Nanobody substitutions against glucose 1-dehydrogenase

An arginine, long and positively charged, sits in a loop at this site on bacterial glucose 1-dehydrogenase. Nearby lie other loops and helices bearing both hydrophobic and acidic side chains. Every structure and binding effect described here comes from computation, not experiment.

Target: MAEREIWSVEKIRNLFDLTGKTAIVTGGSGAFGHDAAKGLAAYGANVVVTSRRAEKIEAAAADIAGATGAKVKAVSCDVIDPDSVEAMVQETVTEFGGVDILVTAAGEADRHPAEEFPIDAWQKVMDSLVKGTYLCCQSAGRQMIKQGGGKIITVGSVRGELGHPGGYSAYGTAKGAVHLLTKQLSTEWAKYHINVNSIAPCIFWTPLTQQVIEDPELKKIFLSRIPWGRVADPQDFIGAVVFLASAASDFVTGEIMAVDGGSTAG

Starting nanobody: QVQLVESGGGLVQAGGSLRLSCAASGFGKYVDALAWYRQAPGKEREWVAAIFPDYGLIKYADSVKGRFTISRDNAKNTVYLQMNSLKPEDTAVYYCYVEDFGWYWGQGTQVTVSA

Predicted complex (target, then binder):
Amino acid sequence: MAEREIWSVEKIRNLFDLTGKTAIVTGGSGAFGHDAAKGLAAYGANVVVTSRRAEKIEAAAADIAGATGAKVKAVSCDVIDPDSVEAMVQETVTEFGGVDILVTAAGEADRHPAEEFPIDAWQKVMDSLVKGTYLCCQSAGRQMIKQGGGKIITVGSVRGELGHPGGYSAYGTAKGAVHLLTKQLSTEWAKYHINVNSIAPCIFWTPLTQQVIEDPELKKIFLSRIPWGRVADPQDFIGAVVFLASAASDFVTGEIMAVDGGSTAG
Amino acid sequence: QVQLVESGGGLVQAGGSLRLSCAASGFGKYVDALAWYRQAPGKEREWVAAIFPDYGLIKYADSVKGRFTISRDNAKNTVYLQMNSLKPEDTAVYYCYVEDFGWYWGQGTQVTVSA
């Protein structure tokens, strides 16, 4: 019988190192996408951040590069346009030599009563979250197949697992589709050594919650369903992003990882 | 695309009243929060009043309690701030704020309260 490799201490310590890797983060100017990109950059990755708005994404890229010292490139991309997505992947390959990591944080959301949901608004949510995630995974995945591997991190939601009366029929449906797409691609692409996982965030810090959380009534409402006793900070997701992007997660695929302070555990 | 356009600012004497409006487009009736913020020259932007629709709650900063009222007209997708008994220290740029899958700011409307 062949002996298995015993990892050195140095290999164990370096499991999370992203030096020399190239990441694409869609939605890089949003709260999740920005901090995900910053975390990947802090661990040594070259990062491409994308959104449809060139001015916003250029500002985000400059901010991340300034904070980390990493190479960060802004690329305009409309995730629901296959040619735009393919062009973005090719720009990444041209600039950095490949694509090792994809984080799909771009998308639009909307809330309406299910019986009154304007169909065009409903379709925009489905297009941006489901089709947009799929197109990014498809284009980056084709490149990763050529390279012999890669890491894909989709962004899910607790709304993709559980209903809520607050008008989430488009958003929740789309995020459920993203969860299943994550599992589906993980099974199809395991033979190519491409890991496909999802992070499912809960409610996190916003400018308003920071300022009002000490109100006793609001504190009770916001924290009654979060055993950890605080709302998430977008920085709380960085560890999960880096773990799922790195060699530390080579045997993790098809996972929907809740990062929610225990809010969905009970 | 969420867009927030404030109106109703202006110059008013101390003790007077103004009503600010925020016309919103690109979001539905359900949002996590609706709020008004203000920023005086040289100061940080500060929260003034908020509605939390899912919980039926309205909250005010201590500095404006009893003088300001936030309200919403869902049919018009409009948020209001009724400002009564205005003081010179209420002088600021007032911003509409919406929290729904992220957060969004309007461009602001100037309120100036003269002594």

Numbering is sequential along each chain. Residues cited up to 105 are the binder's, and higher ones the target's. CDR1, CDR2 and CDR3 are the nanobody's binding loops. Each mutant is built on and compared with the running best, initially the starting nanobody.

Problem. In CDR2, F52 lies against target L208, L218 and F222, while D54 forms a salt bridge with the loop arginine, R111. What does F52W+D54F do?

Solution. Computed binding goes up sharply, and this mutant becomes the running best. W52 touches helix residues L208, V212 and L218, while F54 rests on loop residues P113, G166 and G167. Glycines leave backbone exposed for a flat ring to cover, so added burial probably outweighs the lost salt bridge, though neither substitution is tested alone.

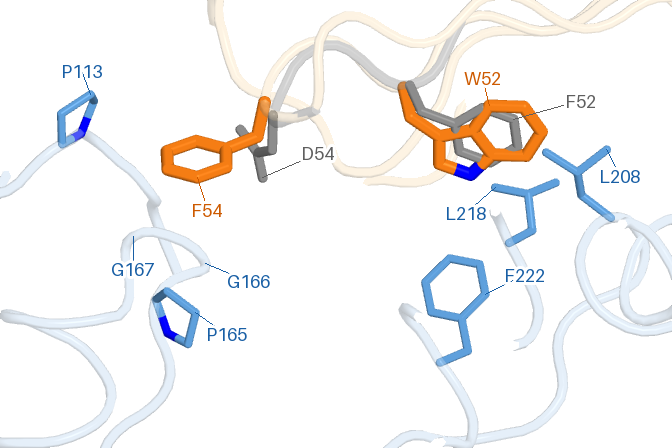
F52W+D54F near target P113, G166 and L208, with the old binder laid onto the new pose, old side chains gray, new ones orange and target residues blue. Throughout, dashed lines are the polar contacts of just the one model drawn; the text goes by what most predictions agree on, which may be fewer bonds.

Problem. A33 grazes L208, F54 covers the glycine pair, Y55 touches I221, and CDR3's Y97 contacts P207 and hydrogen-bonds to the L208 backbone. How does A33L+F54Y+Y55F+Y97F fare?

Solution. It is predicted to impair binding greatly. F97 cannot make the hydrogen bond, Y54 shifts toward H164 and P165, and F55 keeps I221. L33 finds no lasting partner, while binder A35 and A50 lose L208. Disturbed packing around that leucine may be the cost.

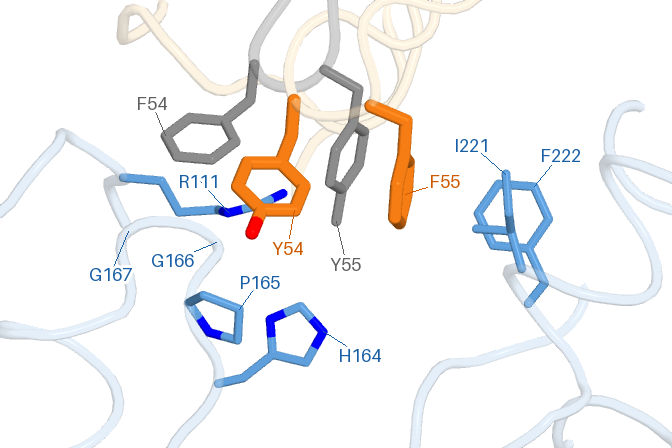
F54Y+Y55F near target H164, P165, G166 and I221.

Problem. CDR1's Y30 lies on R111, H112 and P113, and CDR2's K59 pairs with D215 and E217. What follows from Y30W+K59R?

Solution. Computed binding hardly moves, so the running best stays. W30 touches the same residues and R59 keeps both salt bridges, as might be expected when aromatic character and charge are preserved.

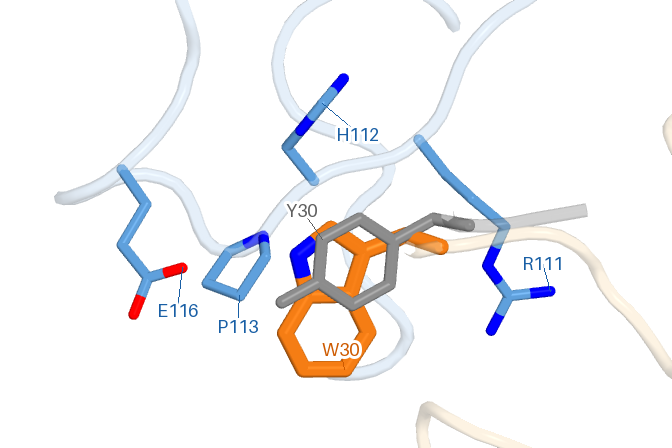
Y30W beside target R111, H112, P113 and E116.

Problem. With Y30 still on the arginine loop and K59 on the two acids, what is the effect of Y30K+K59F?

Solution. Computed binding goes down steeply. K30 touches only P113, and F59 meets E217 and L218 without salt bridges. Losing the ring at 30, the charge at 59, or both probably explains the drop.

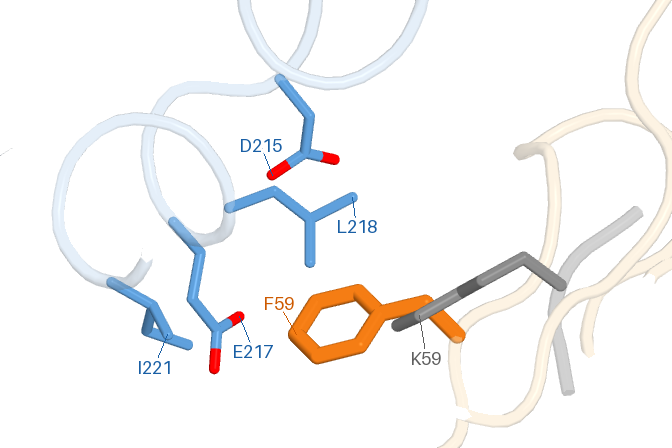
K59F beside target D215, E217 and L218.

Problem. In CDR1, G28 has no stable contact and D32 pairs with R111. Y55 touches I221, and K59 holds the acids. How does G28S+D32Y+Y55I+K59R compare?

Solution. It is predicted to improve binding, and all four substitutions enter the running best. S28 touches H112 and hydrogen-bonds to the R111 backbone, Y32 lies against R111 and F222, and I55 reaches both I221 and F222. R59 keeps the salt bridges. The added backbone bond and hydrophobic contact are plausible contributors.

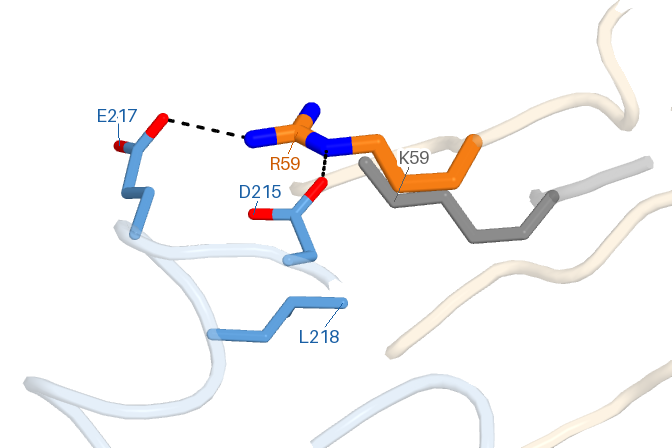
K59R beside target D215, E217 and L218.

Problem. S28 and Y32 both engage R111, CDR2's L57 rests on E217 and L218, and Y97 contacts T206, P207 and L208. What about S28R+Y32W+L57R+Y97K?

Solution. This is predicted to be very harmful. The mutant cannot be placed reliably on the target, so contacts offer no explanation. New positive charges near R111 and hydrophobic L208 may be poorly tolerated.

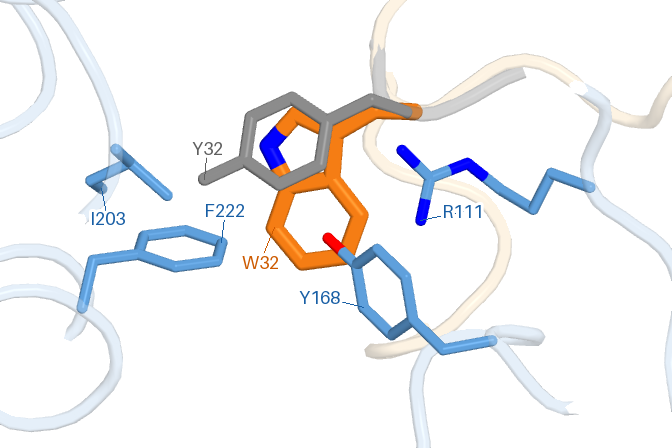
Y32W near target R111, Y168 and F222, with the mutant laid onto the earlier design's pose.

Problem. Y30 lines the arginine loop and hydrogen-bonds to E116, W52 covers the hydrophobic helix residues, R59 pairs with the acids, and CDR3's E99 hydrogen-bonds to T206. What does Y30E+W52F+R59N+E99Y do?

Solution. Computed binding goes down a long way, and the modelled placement is uncertain. Removing a ring, shrinking another and altering two polar partners may undo too much at once, but no single cause can be identified.

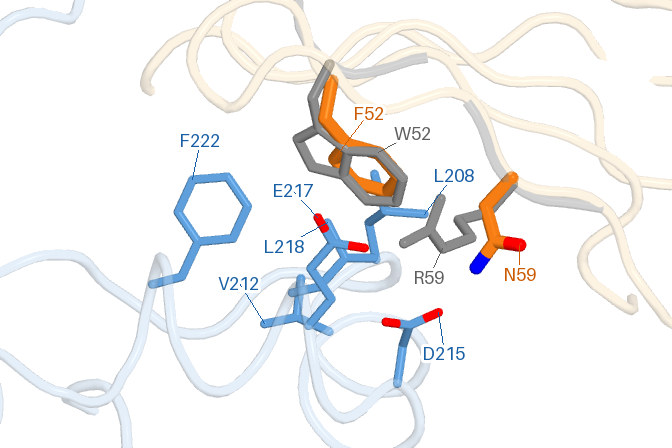
W52F+R59N near target L208, D215, E217 and F222, with the mutant laid onto the earlier design's pose.

Problem. Y30 contacts R111, H112, P113 and E116, while Y32 lies against R111 and F222. How does Y30W+Y32D fare?

Solution. Computed binding goes up, making this the running best. W30 keeps H112, P113 and the E116 hydrogen bond, and D32 restores the salt bridge to R111, although S28 loses its backbone bond. Since Y30W earlier belonged to a neutral pair, the restored charge is a tempting explanation, but the two may act together.

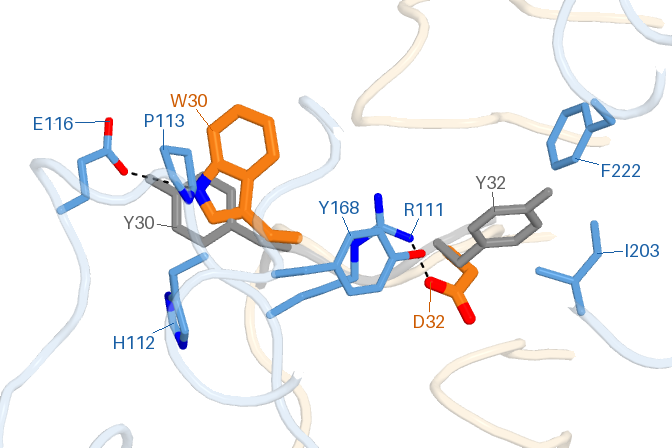
Y30W+Y32D near target R111, H112, P113 and E116.

Problem. In CDR2, A50 touches L208, I55 touches I221 and F222, and R59 holds the acids. CDR3's F101 nestles among A109, D110, R111, Y168 and Y171. What follows from A50L+I55L+R59N+F101H?

Solution. The set is predicted to impair binding severely. L50 keeps L208, but L55 loses F222, N59 forms no salt bridges, and H101 retains only A109, hydrogen-bonding to its backbone. The smaller, more polar ring seems a poor match for the tyrosines, though the other losses may matter as much.

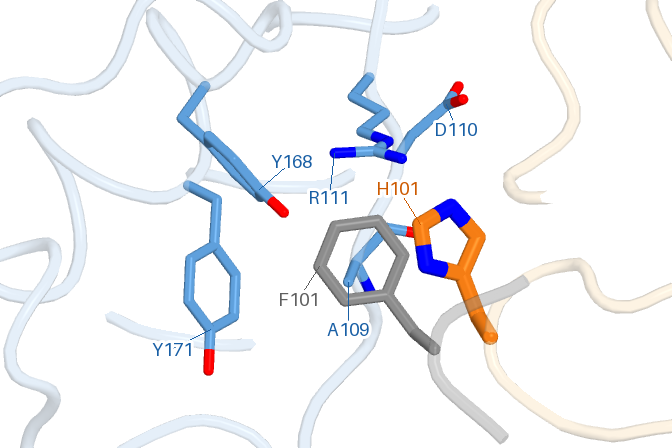
F101H beside target A109, R111, Y168 and Y171.

Problem. CDR1's A33 only brushes L208, and L57 rests on E217 and L218. What is the effect of A33L+L57M?

Solution. Computed binding goes down markedly. M57 keeps the same partners and L33 reaches L208, but binder A50 loses that leucine. Both mutants containing A33L show this loss, suggesting crowding, although neither isolates it.

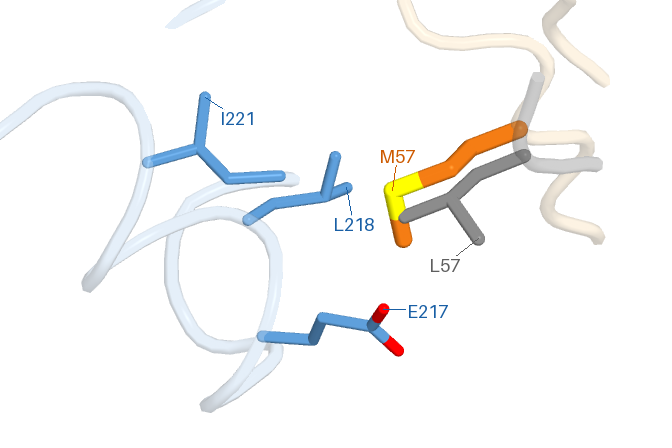
L57M beside target E217, L218 and I221.

Problem. In CDR3, Y97 lies on P207 and L208, and F101 sits between the arginine loop and the target tyrosines. What about Y97P+F101L?

Solution. The pair is predicted to be strongly harmful, and no dependable pose emerges to explain why. Two aromatic surfaces disappear, and proline may also distort the strand leading into CDR3.

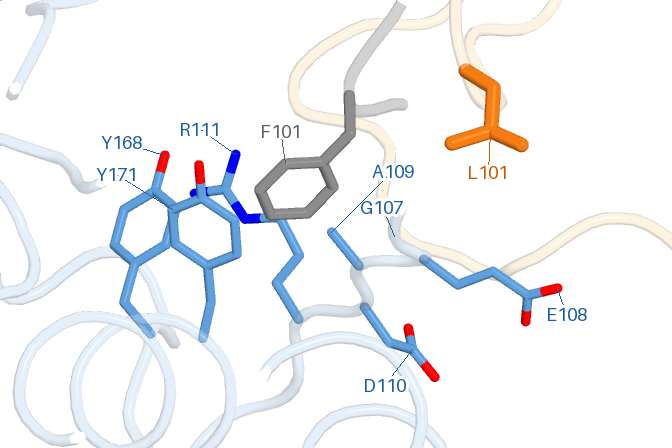
F101L near target A109, R111, Y168 and Y171, with the mutant laid onto the earlier design's pose.

Problem. CDR1's V31 has no regular partner, W52 touches L208, L218 and F222, and F54 spans the arginine and glycine loops. CDR3's W103 covers W205, T206 and P207. How does V31P+W52F+F54G+W103E compare?

Solution. Computed binding goes down heavily. P31 merely grazes R111, F52 loses L208, G54 holds nothing steadily, and E103 loses W205. Stripping away so much aromatic surface is the likely cause.

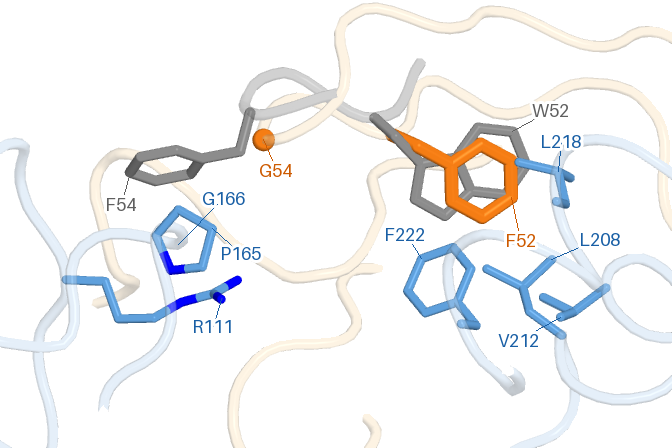
W52F+F54G near target R111, G166, L208 and F222.

Problem. D32 pairs with R111, and L57 contacts E217 and L218. What does D32E+L57Y do?

Solution. It is predicted to impair binding substantially. E32 keeps the salt bridge, while Y57 trades L218 for I221. These modest shifts do not explain so large a drop, although the longer acid or bulkier ring may fit awkwardly.

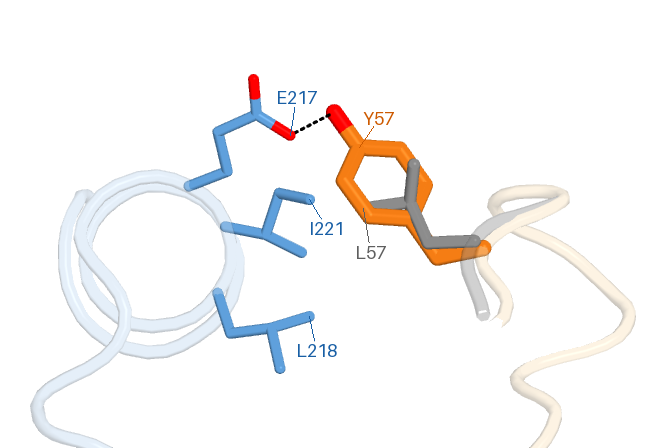
L57Y beside target E217, L218 and I221.

Problem. R59 pairs with D215 and E217, and Y97 covers P207 and L208. How does R59P+Y97S fare?

Solution. Computed binding goes down sharply. P59 touches only L218, S97 falls out of steady contact, and the D32 salt bridge also disappears. Losing charge at one position and a ring at the other probably loosens the wider interface.

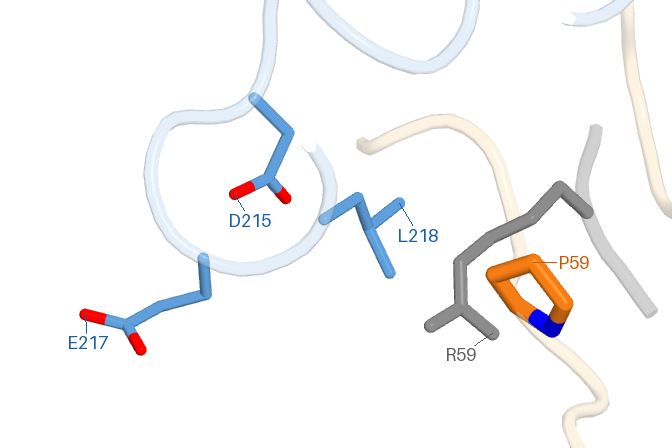
R59P beside target D215, E217 and L218.

Problem. W30 touches H112, P113 and E116, while E99 hydrogen-bonds to T206. What follows from W30Y+E99R?

Solution. The pair is predicted to be very harmful. Y30 keeps those partners and adds R111, but R99 touches T206 without the hydrogen bond, and framework Y37 loses its bond to the P207 backbone. Tyrosine served at 30 in earlier running bests, so the charge reversal is the likelier culprit.

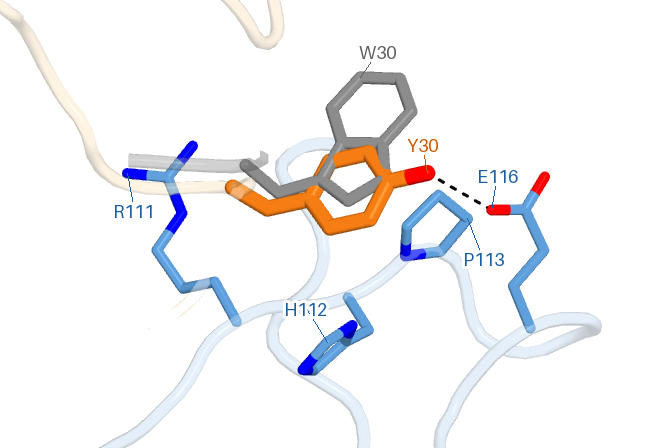
W30Y beside target R111, H112, P113 and E116.

Problem. In CDR1, S28 lightly touches D110, R111 and H112, and A35 rests on L208. What is the effect of S28T+A35G?

Solution. Computed binding goes down greatly. T28 contacts H112, but G35 no longer holds L208. Binder A50 also loses L208, Y37 its P207 bond, and I55 its F222 contact. The alanine's methyl group may help seat the target leucine, though threonine could share the blame.

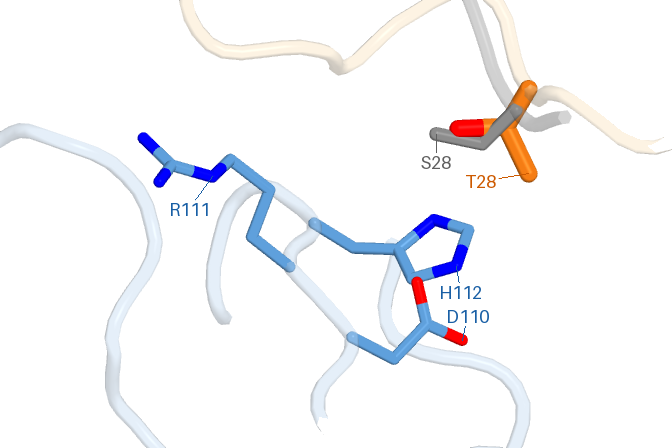
S28T beside target D110, R111 and H112.

The overall best carries G28S+Y30W+F52W+D54F+Y55I+K59R. Its predicted binding is far better than the starting nanobody's, and its interface is modelled with confidence.

Final nanobody: QVQLVESGGGLVQAGGSLRLSCAASGFSKWVDALAWYRQAPGKEREWVAAIWPFIGLIRYADSVKGRFTISRDNAKNTVYLQMNSLKPEDTAVYYCYVEDFGWYWGQGTQVTVSA

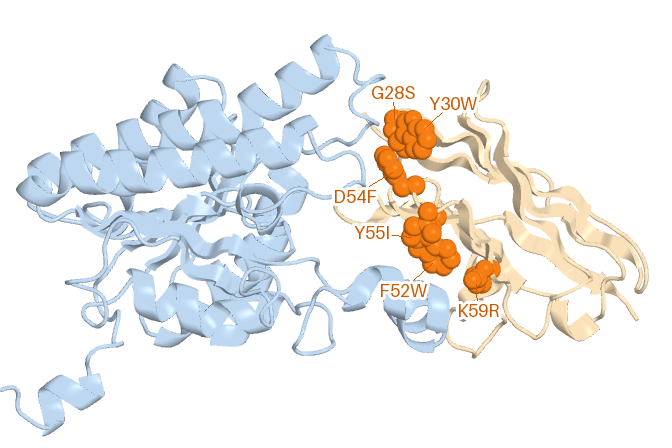
The whole final complex, with the target pale blue, the binder pale orange and side chains that differ from the start as orange spheres.

The predictions favor aromatic cover for the target's loops: tryptophan or tyrosine at binder position 30 against H112 and P113, phenylalanine at 54 over the glycines, and F101 beside Y168 and Y171. Around the target's W205 to L208, they favor the rings of Y37, Y97 and W103, with small alanines at 33, 35 and 50. W52, I55 and L57 suit the hydrophobic helix surface of L218, I221 and F222.

The favored polar partners are aspartate at 32 for target R111, glutamate at 99 for T206, and arginine or lysine at 59 for D215 and E217. The predictions discourage crowding or uncovering L208, stripping away the rings, neutralizing position 59 and reversing the charge at 99. Because every mutant combines substitutions, each of these preferences remains an inference.